# Tuning a nanobody against a Hyphomicrobiales cytoplasmic protein

The target, a cytoplasmic protein from Hyphomicrobiales (possibly one domain of it): MNRQELERAQSHSVHNRAELETSRRCGCFHCESVFTASAVLHWTDRSRVQGEWTALCPSCGIDSVIGDAAGFGMSPVFLREMKDRWFGSGRA

The starting nanobody (VHH): QVQLQESGGGLVQPGGSLRLSCAASGFTFSDYAMSWVRQAPGEGREWVSTIAFDEGVTYYADSVKGRFTIARDNVKNTLYLLMDSLKSDDTAVYYCARLYEYGRLGDYWGQGTQVTVSS

Co-folded model of the target and the binder:
Amino acid sequence: MNRQELERAQSHSVHNRAELETSRRCGCFHCESVFTASAVLHWTDRSRVQGEWTALCPSCGIDSVIGDAAGFGMSPVFLREMKDRWFGSGRA
Amino acid sequence: QVQLQESGGGLVQPGGSLRLSCAASGFTFSDYAMSWVRQAPGEGREWVSTIAFDEGVTYYADSVKGRFTIARDNVKNTLYLLMDSLKSDDTAVYYCARLYEYGRLGDYWGQGTQVTVSS
């Protein structure tokens, strides 16, 4: 993925509750796990509109969740490229 | 202005314990998940632990699971990290962080508190 695609994908990890609800698969680009939207039970940024809450990964608790309704497949390659860009070498 | 200030670090022997604190201001603390992140000399930042809005919902890195406990006090707007069974690999500067768009809009981090585990 080029830099603009990586940045666009990251923008879907914020305020994404409504988008995740229409996604078939969700992925975390911190721990690289894949899950359905029903596995997302906890949120951050509650002071905003509820449909605009930001998801926490059900496995690692980091706000790095993207749903496939964003237009990205939840492949291992996609999640690893995102992890490398945003967390570099598996760092926080 | 969002402000986070860590404290409670120090020098401790292997097997020792420390309690870190993070005082938060400038935002509604109870509306955000909070994390501890650490940085060892010459390394990048490593996620340690997260606590959700609900203080009973916690997550830990495998390297600290069973030894560290994250906690929060939403009345005092304070985040805690209770560290037991400390090892030399735990030597780092520890930062608290508010979880909001990690790595994109500027992380809201404190200035950090040094933890040194050495015999």

Numbering is sequential along each chain, with no antibody scheme applied. All structures and binding effects here come from calculation, and none has been measured.

The site is mostly loops. The target stretch from H42 to S47 hydrogen bonds with the binder's CDR1, largely through backbone atoms. A second stretch, target L56 to D63, meets CDR2, CDR3 and the binder's framework residue W47, and CDR3 also reaches target F87 on a helix. Each step mutates the running best and is compared with it.

## Step 1: Y59R

Y59R greatly reduces predicted binding. The CDR2 tyrosine lies against target S59, C60 and G61, whereas the arginine variant cannot be placed reliably. This run of small residues probably suits a broad, flat ring better than a flexible, charged chain.

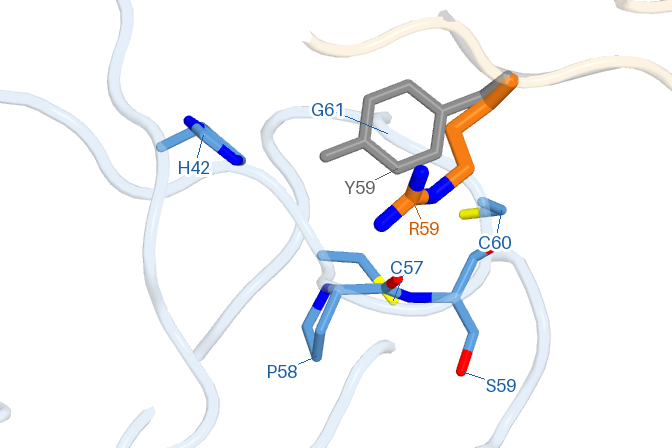
Y59R is overlaid on the earlier pose near target S59, C60 and G61, with the old side chain gray, the new one orange and the target's residues blue. These views use one predicted model apiece and draw its polar contacts as dashes; the text goes by what most predictions agree on, which may be fewer bonds.

## Step 2: Y102D

The Y102D variant is expected to be a weaker binder. In CDR3, Y102 rests on target I62 and F87, and with aspartate there is no dependable model of the complex. Burying a carboxylate against two hydrophobic side chains is likely to be costly.

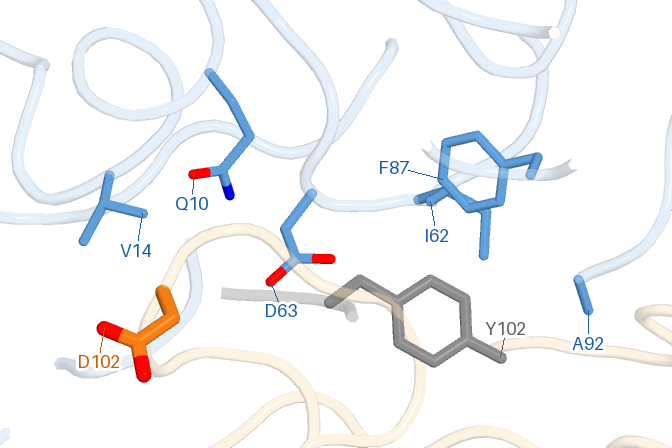
Y102D is overlaid on the earlier pose beside target I62, D63 and F87.

## Step 3: F53G

F53G improves predicted binding and becomes the running best. The CDR2 phenylalanine contacts target W43, T44 and R46, while glycine only grazes R46. Binder D31 also loses its salt bridge to target R46, and binder L99 its packing on target T44. These are all losses, so the contacts do not explain the gain.

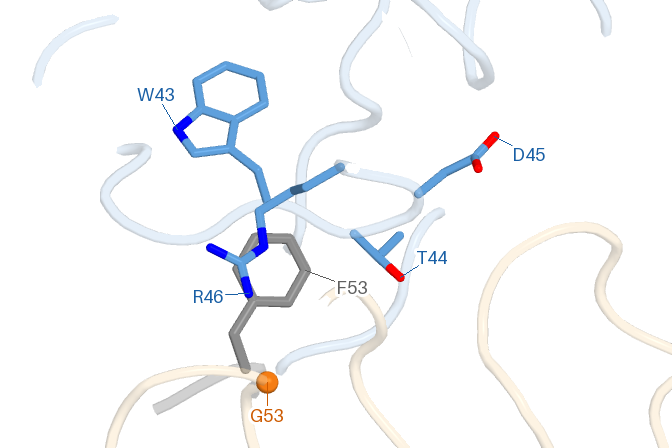
F53G is shown with target W43, T44, D45 and R46.

## Step 4: Y102F

Predicted binding is essentially unchanged by Y102F, so tyrosine stays. In the running best, Y102 also hydrogen bonds to the backbone of target A92. Phenylalanine gives up that bond but still covers target I62 and F87, which suggests the hydroxyl adds little.

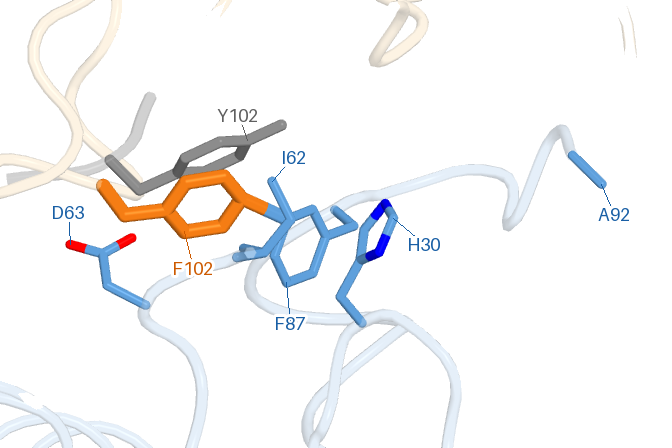
Y102F is shown with target I62, F87 and A92.

## Step 5: D31Y and A33Q

The calculation strongly disfavors D31Y combined with A33Q. In CDR1, D31 pairs its backbone with target D45 and R46, while A33 makes a backbone hydrogen bond to target T44 and touches L56. The double mutant finds no convincing binding mode. Glutamine may be too large for alanine's place, but either mutation could be responsible.

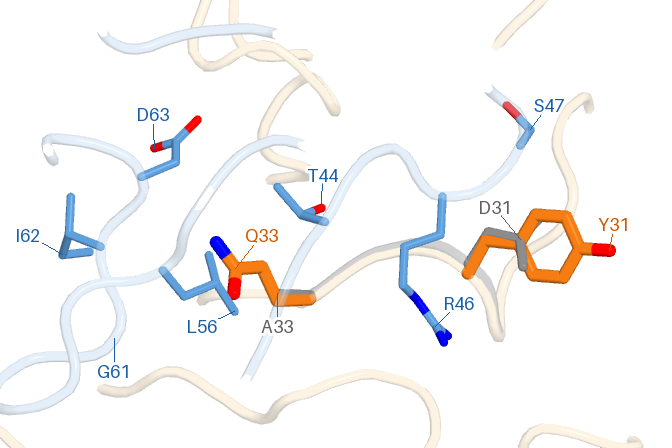
D31Y and A33Q are overlaid on the earlier pose near target T44, R46, S47 and L56.

## Step 6: Y102L

With Y102L, predicted affinity is about the same, and the running best keeps Y102. Leucine holds on to target I62 but loses F87 and the bond to A92. Meanwhile, binder R45 gains a backbone hydrogen bond with target R91, and binder W47 meets target A92, which may compensate. Taken with steps 2 and 4, this points to a need for hydrophobic bulk, with the ring optional.

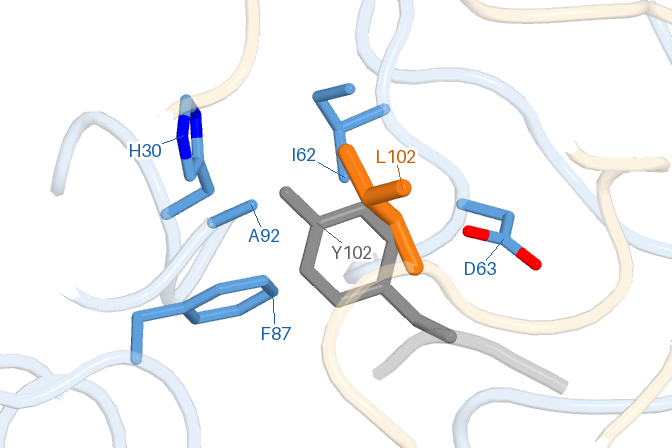
Y102L appears beside target I62, F87 and A92.

## Step 7: S35Q

S35Q lowers predicted affinity. Serine and glutamine both make only marginal contact with target I62, so the interface offers no clear reason. The longer side chain may fit less well within the nanobody itself.

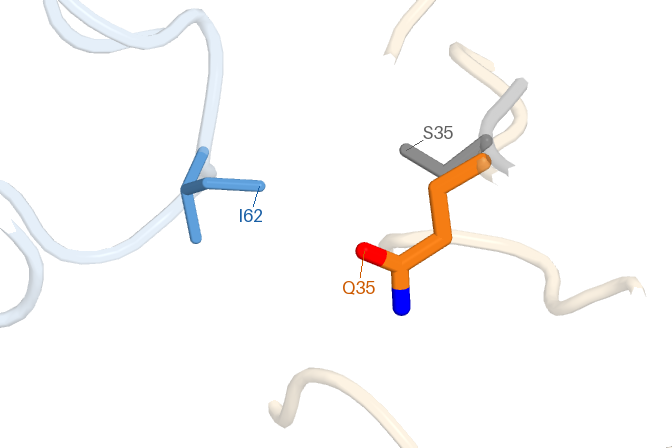
S35Q is shown next to target I62.

## Step 8: A33S

A33S is expected to give a much weaker binder. Alanine's methyl group sits on target L56, beside the backbone bond to target T44, and the serine variant has no reliable placement. Serine adds only a hydroxyl, so this spot appears intolerant of extra size, polarity or both.

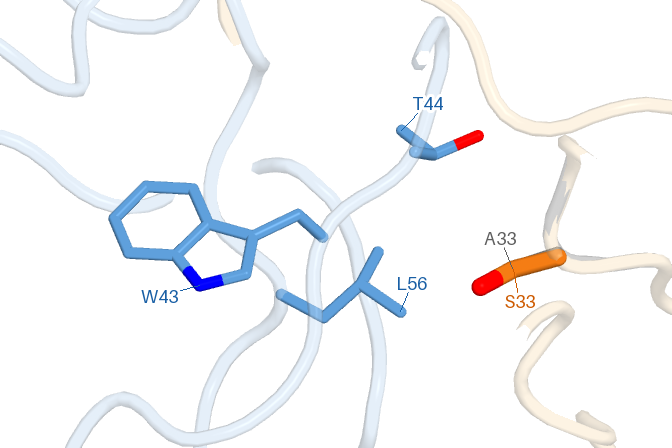
A33S is overlaid on the earlier pose with target W43, T44 and L56.

## Step 9: Y59S

Predicted binding falls sharply with Y59S. The calculation no longer settles on a bound arrangement, and serine is presumably too short to replace the ring over target S59, C60 and G61. Having a hydroxyl does not seem to be enough.

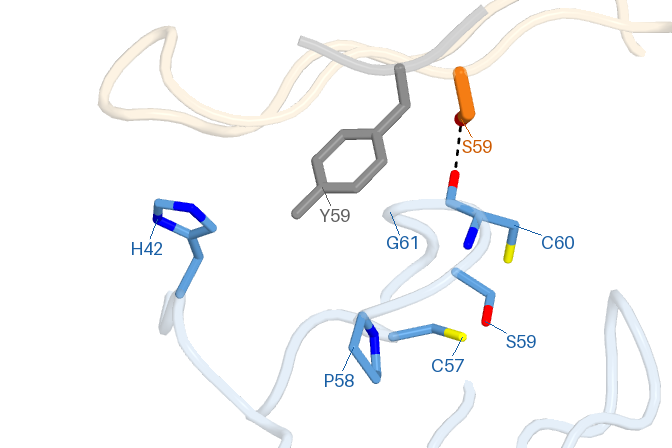
Binder Y59S is shown with the target loop from C57 to G61.

## Step 10: S30T and A33R

Together, S30T and A33R give far lower predicted affinity. Binder S30 and A33 make backbone hydrogen bonds to target R46 and T44 respectively, and the mutant yields no trustworthy complex. Given step 8, arginine crowding target L56 is the likelier cause, although S30T is not tested alone.

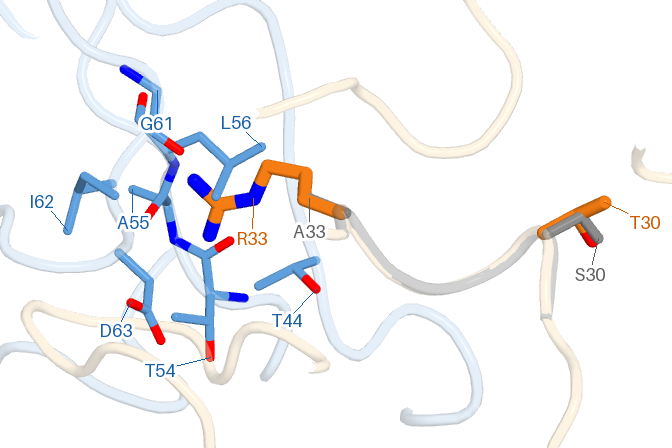
A33R and S30T are overlaid on the earlier pose, with target T44, L56 and D63 drawn.

## Step 11: A33T

A33T is heavily disfavored by the calculation. Threonine brings a branched, polar side chain to where alanine meets target L56, and the binding mode becomes uncertain. A plausible reading is that the backbone bond to target T44 draws the chains so close that little more than a methyl fits.

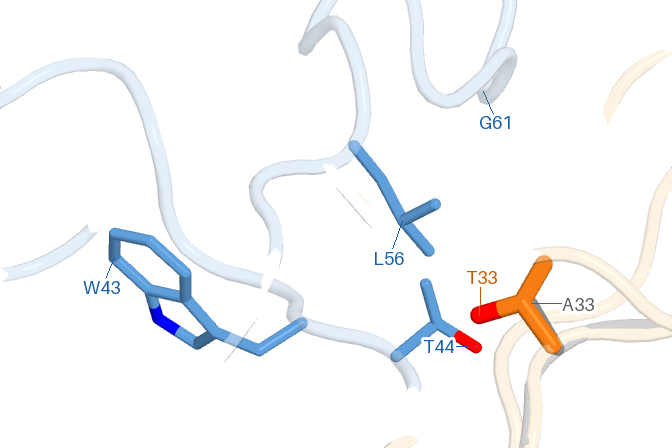
A33T is overlaid on the earlier pose near target T44, L56 and G61.

## Step 12: T50H

Predicted binding is much reduced by T50H. The CDR2 threonine sits against target G61, and the histidine variant cannot be positioned with confidence. Glycine lets a partner approach closely, so there may be no room for an imidazole ring.

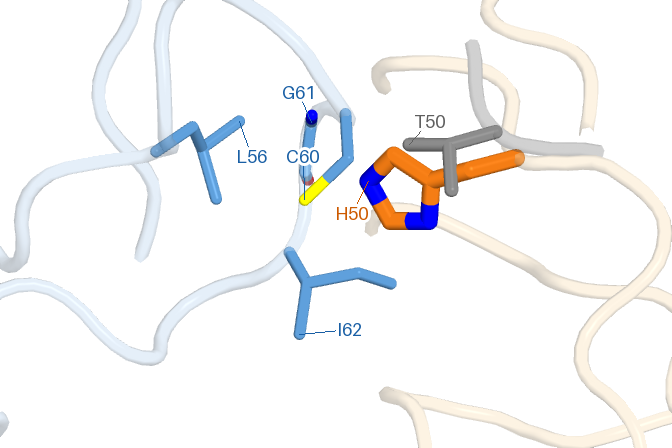
T50H is shown with target L56, C60, G61 and I62.

## Step 13: G53W and G103L

The variant with G53W and G103L is expected to be a stronger binder, and both mutations are carried forward. Where glycine only brushed target R46, the new tryptophan spreads over target W43, T44, D45, R46 and the target's own W53. Binder position 103 goes from skimming target R91 to packing against Q10, F29, W86 and F87, a largely aromatic patch well suited to leucine.

The salt bridge from binder D31 to target R46 returns, as does the packing of binder L99 on target T44. Both mutations plausibly help by burying more surface, but neither is isolated, so the credit belongs to the pair.

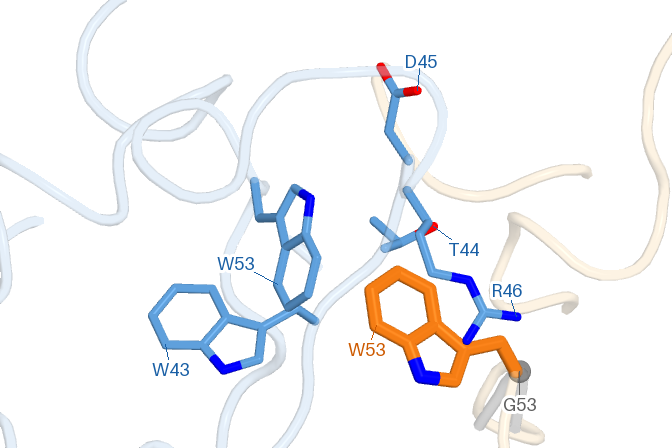
Binder G53W is shown with target W43, T44, D45, R46 and W53.

## Step 14: Y59A

Y59A makes predicted affinity much lower. Cutting the side chain back to a methyl removes the ring that covers target S59, C60 and G61, and no credible complex emerges. The packing added in step 13 apparently cannot make up for it.

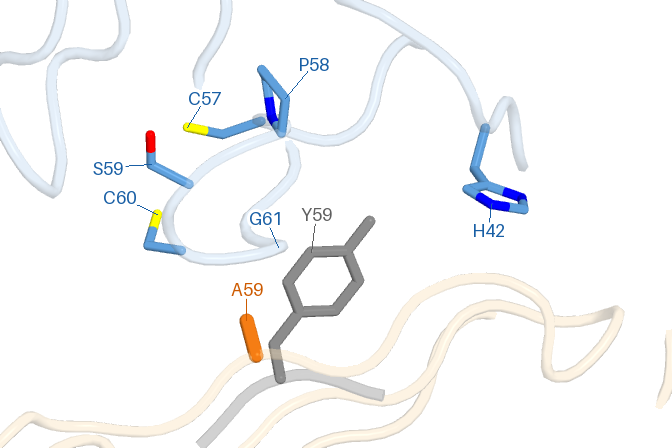
Binder Y59A appears beside target S59, C60 and G61.

## Step 15: V57L and Y100K

Combining V57L with Y100K greatly reduces predicted binding. Leucine keeps valine's contact with target H42. Lysine, however, loses the tyrosine's packing on target V14, H15 and D45 and the backbone bond to D63, and puts a positive charge near target R48. Elsewhere, binder L103 loses target W86, while binder D31 gains contact with target S47. Charge repulsion is a reasonable suspect, though V57L cannot be cleared.

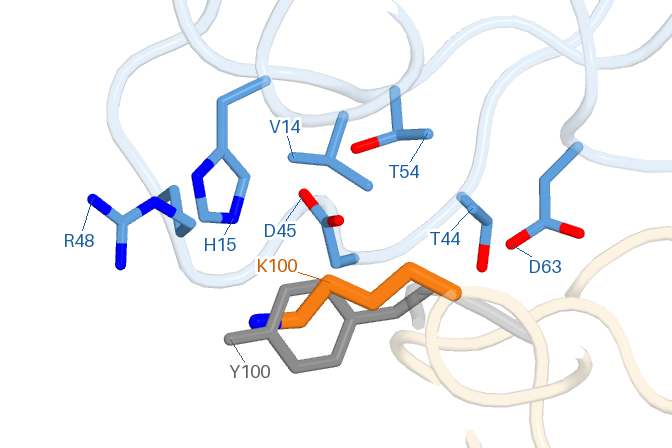
Y100K is shown with target V14, H15, D45, R48 and D63.

## Step 16: Y32P and L99Y

The pair Y32P and L99Y is strongly disfavored by the calculation. Binder Y32 hydrogen bonds to target D45 and S47, whereas proline makes no lasting contact. Binder position 99 leaves target T44 and D63 for H30, I62 and F87, and the nanobody shifts.

The backbone bonds from binder S30 and D31 to the target's D45–R46 segment are lost too. Proline may distort CDR1, or the larger residue at 99 may push the binder out of register.

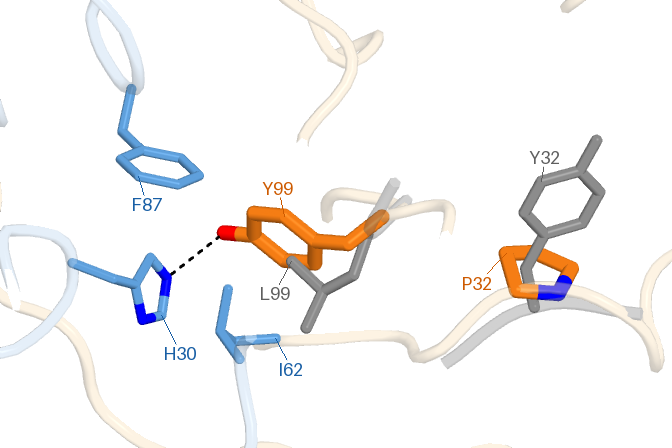
L99Y and Y32P are shown with the old binder overlaid on the new pose, near target H30, I62 and F87.

## Step 17: Y32N and G106Y

With Y32N and G106Y, the nanobody is expected to be a far weaker binder. Its placement is too uncertain to read contacts from. Asparagine may fall short of target D45 and S47, which the tyrosine reaches. Binder G106 has no consistent target contact, but a large residue there could reshape CDR3, so the cause stays open.

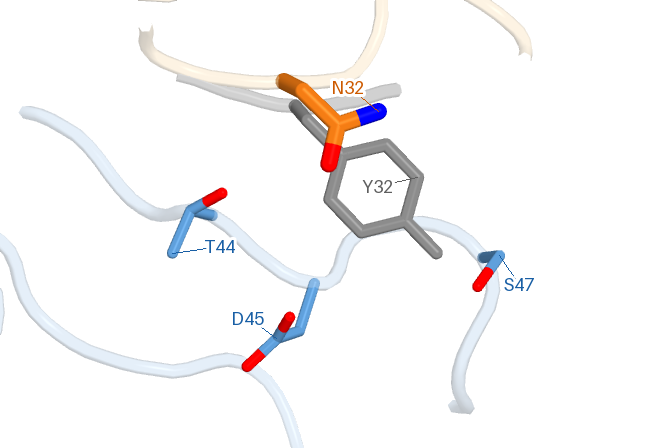
Y32N is shown with target T44, D45 and S47.

## Step 18: Y59H

Predicted affinity is far lower with Y59H. Histidine still lies on target C60 and G61 but loses target S59. That is a modest change in contacts for so large an effect, and it suggests that a smaller, more polar ring is a poor substitute on this surface.

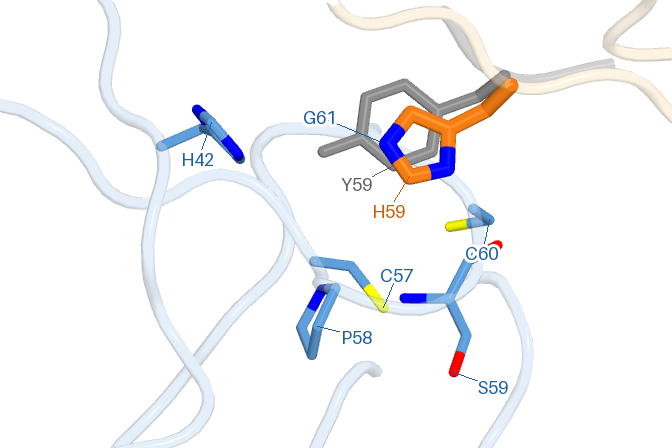
Binder Y59H is shown with target H42 and the loop from C57 to G61.

## Step 19: Y100A

Y100A is favored by the calculation and joins the running best. Alanine touches target T54, giving up the tyrosine's packing on target V14, H15 and D45 and the backbone bond to D63. Binder Y32 also loses its hydrogen bond to target S47. The contacts alone do not account for the gain, but a small, neutral residue may let CDR3 settle more easily, without the charge that lysine brought near target R48.

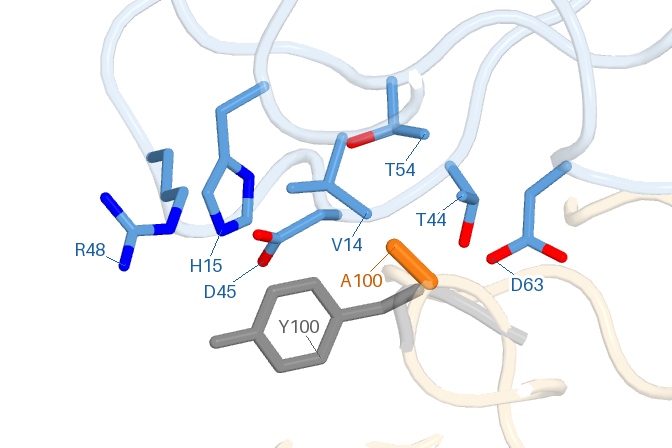
Y100A is shown with target V14, H15, D45, T54 and D63.

## The overall best design

The best sequence of the series: QVQLQESGGGLVQPGGSLRLSCAASGFTFSDYAMSWVRQAPGEGREWVSTIAWDEGVTYYADSVKGRFTIARDNVKNTLYLLMDSLKSDDTAVYYCARLAEYLRLGDYWGQGTQVTVSS

It differs from the start by F53W, Y100A and G103L. Its predicted binding is much improved, and the interface is modelled with confidence.

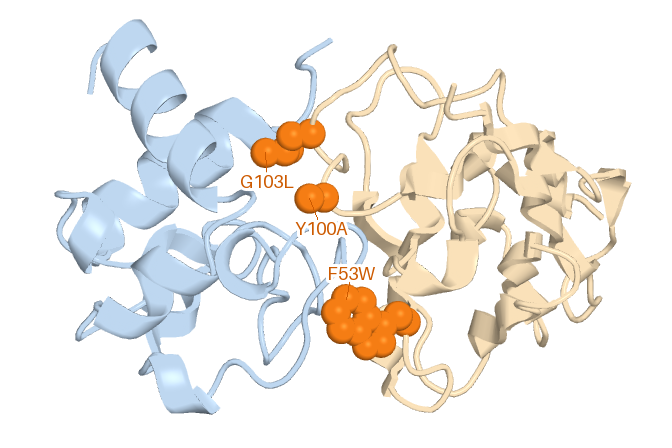
The whole final complex has the target in pale blue and the binder in pale orange, with side chains that differ from the start as orange spheres.

## What this target wants from a binder

The predictions favor a close backbone fit between binder residues 30 to 33 and target T44 to R46, supported by binder L99 on target T44 and a salt bridge from binder D31 to target R46. Alanine is preferred at binder position 33, where even serine or threonine costs a great deal. Along the target's S59 to G61 loop, they favor a compact threonine at binder position 50 and a full tyrosine at 59, which arginine, serine, alanine and histidine all fail to replace.

In CDR3, the calculation favors a small, neutral residue at 100 and a hydrophobic one at 102 against target I62, with tyrosine, phenylalanine and leucine about equal. Binder W53 and L103 are favored as a pair, each reaching aromatic target residues. Bulk alone does not seem to be the rule at 53, since glycine outranks phenylalanine there.

The predictions argue against aspartate at binder position 102, glutamine at 35 and histidine at 50. Positive charge near target R48 and replacement of binder Y32 also look risky, although that evidence comes only from paired mutations.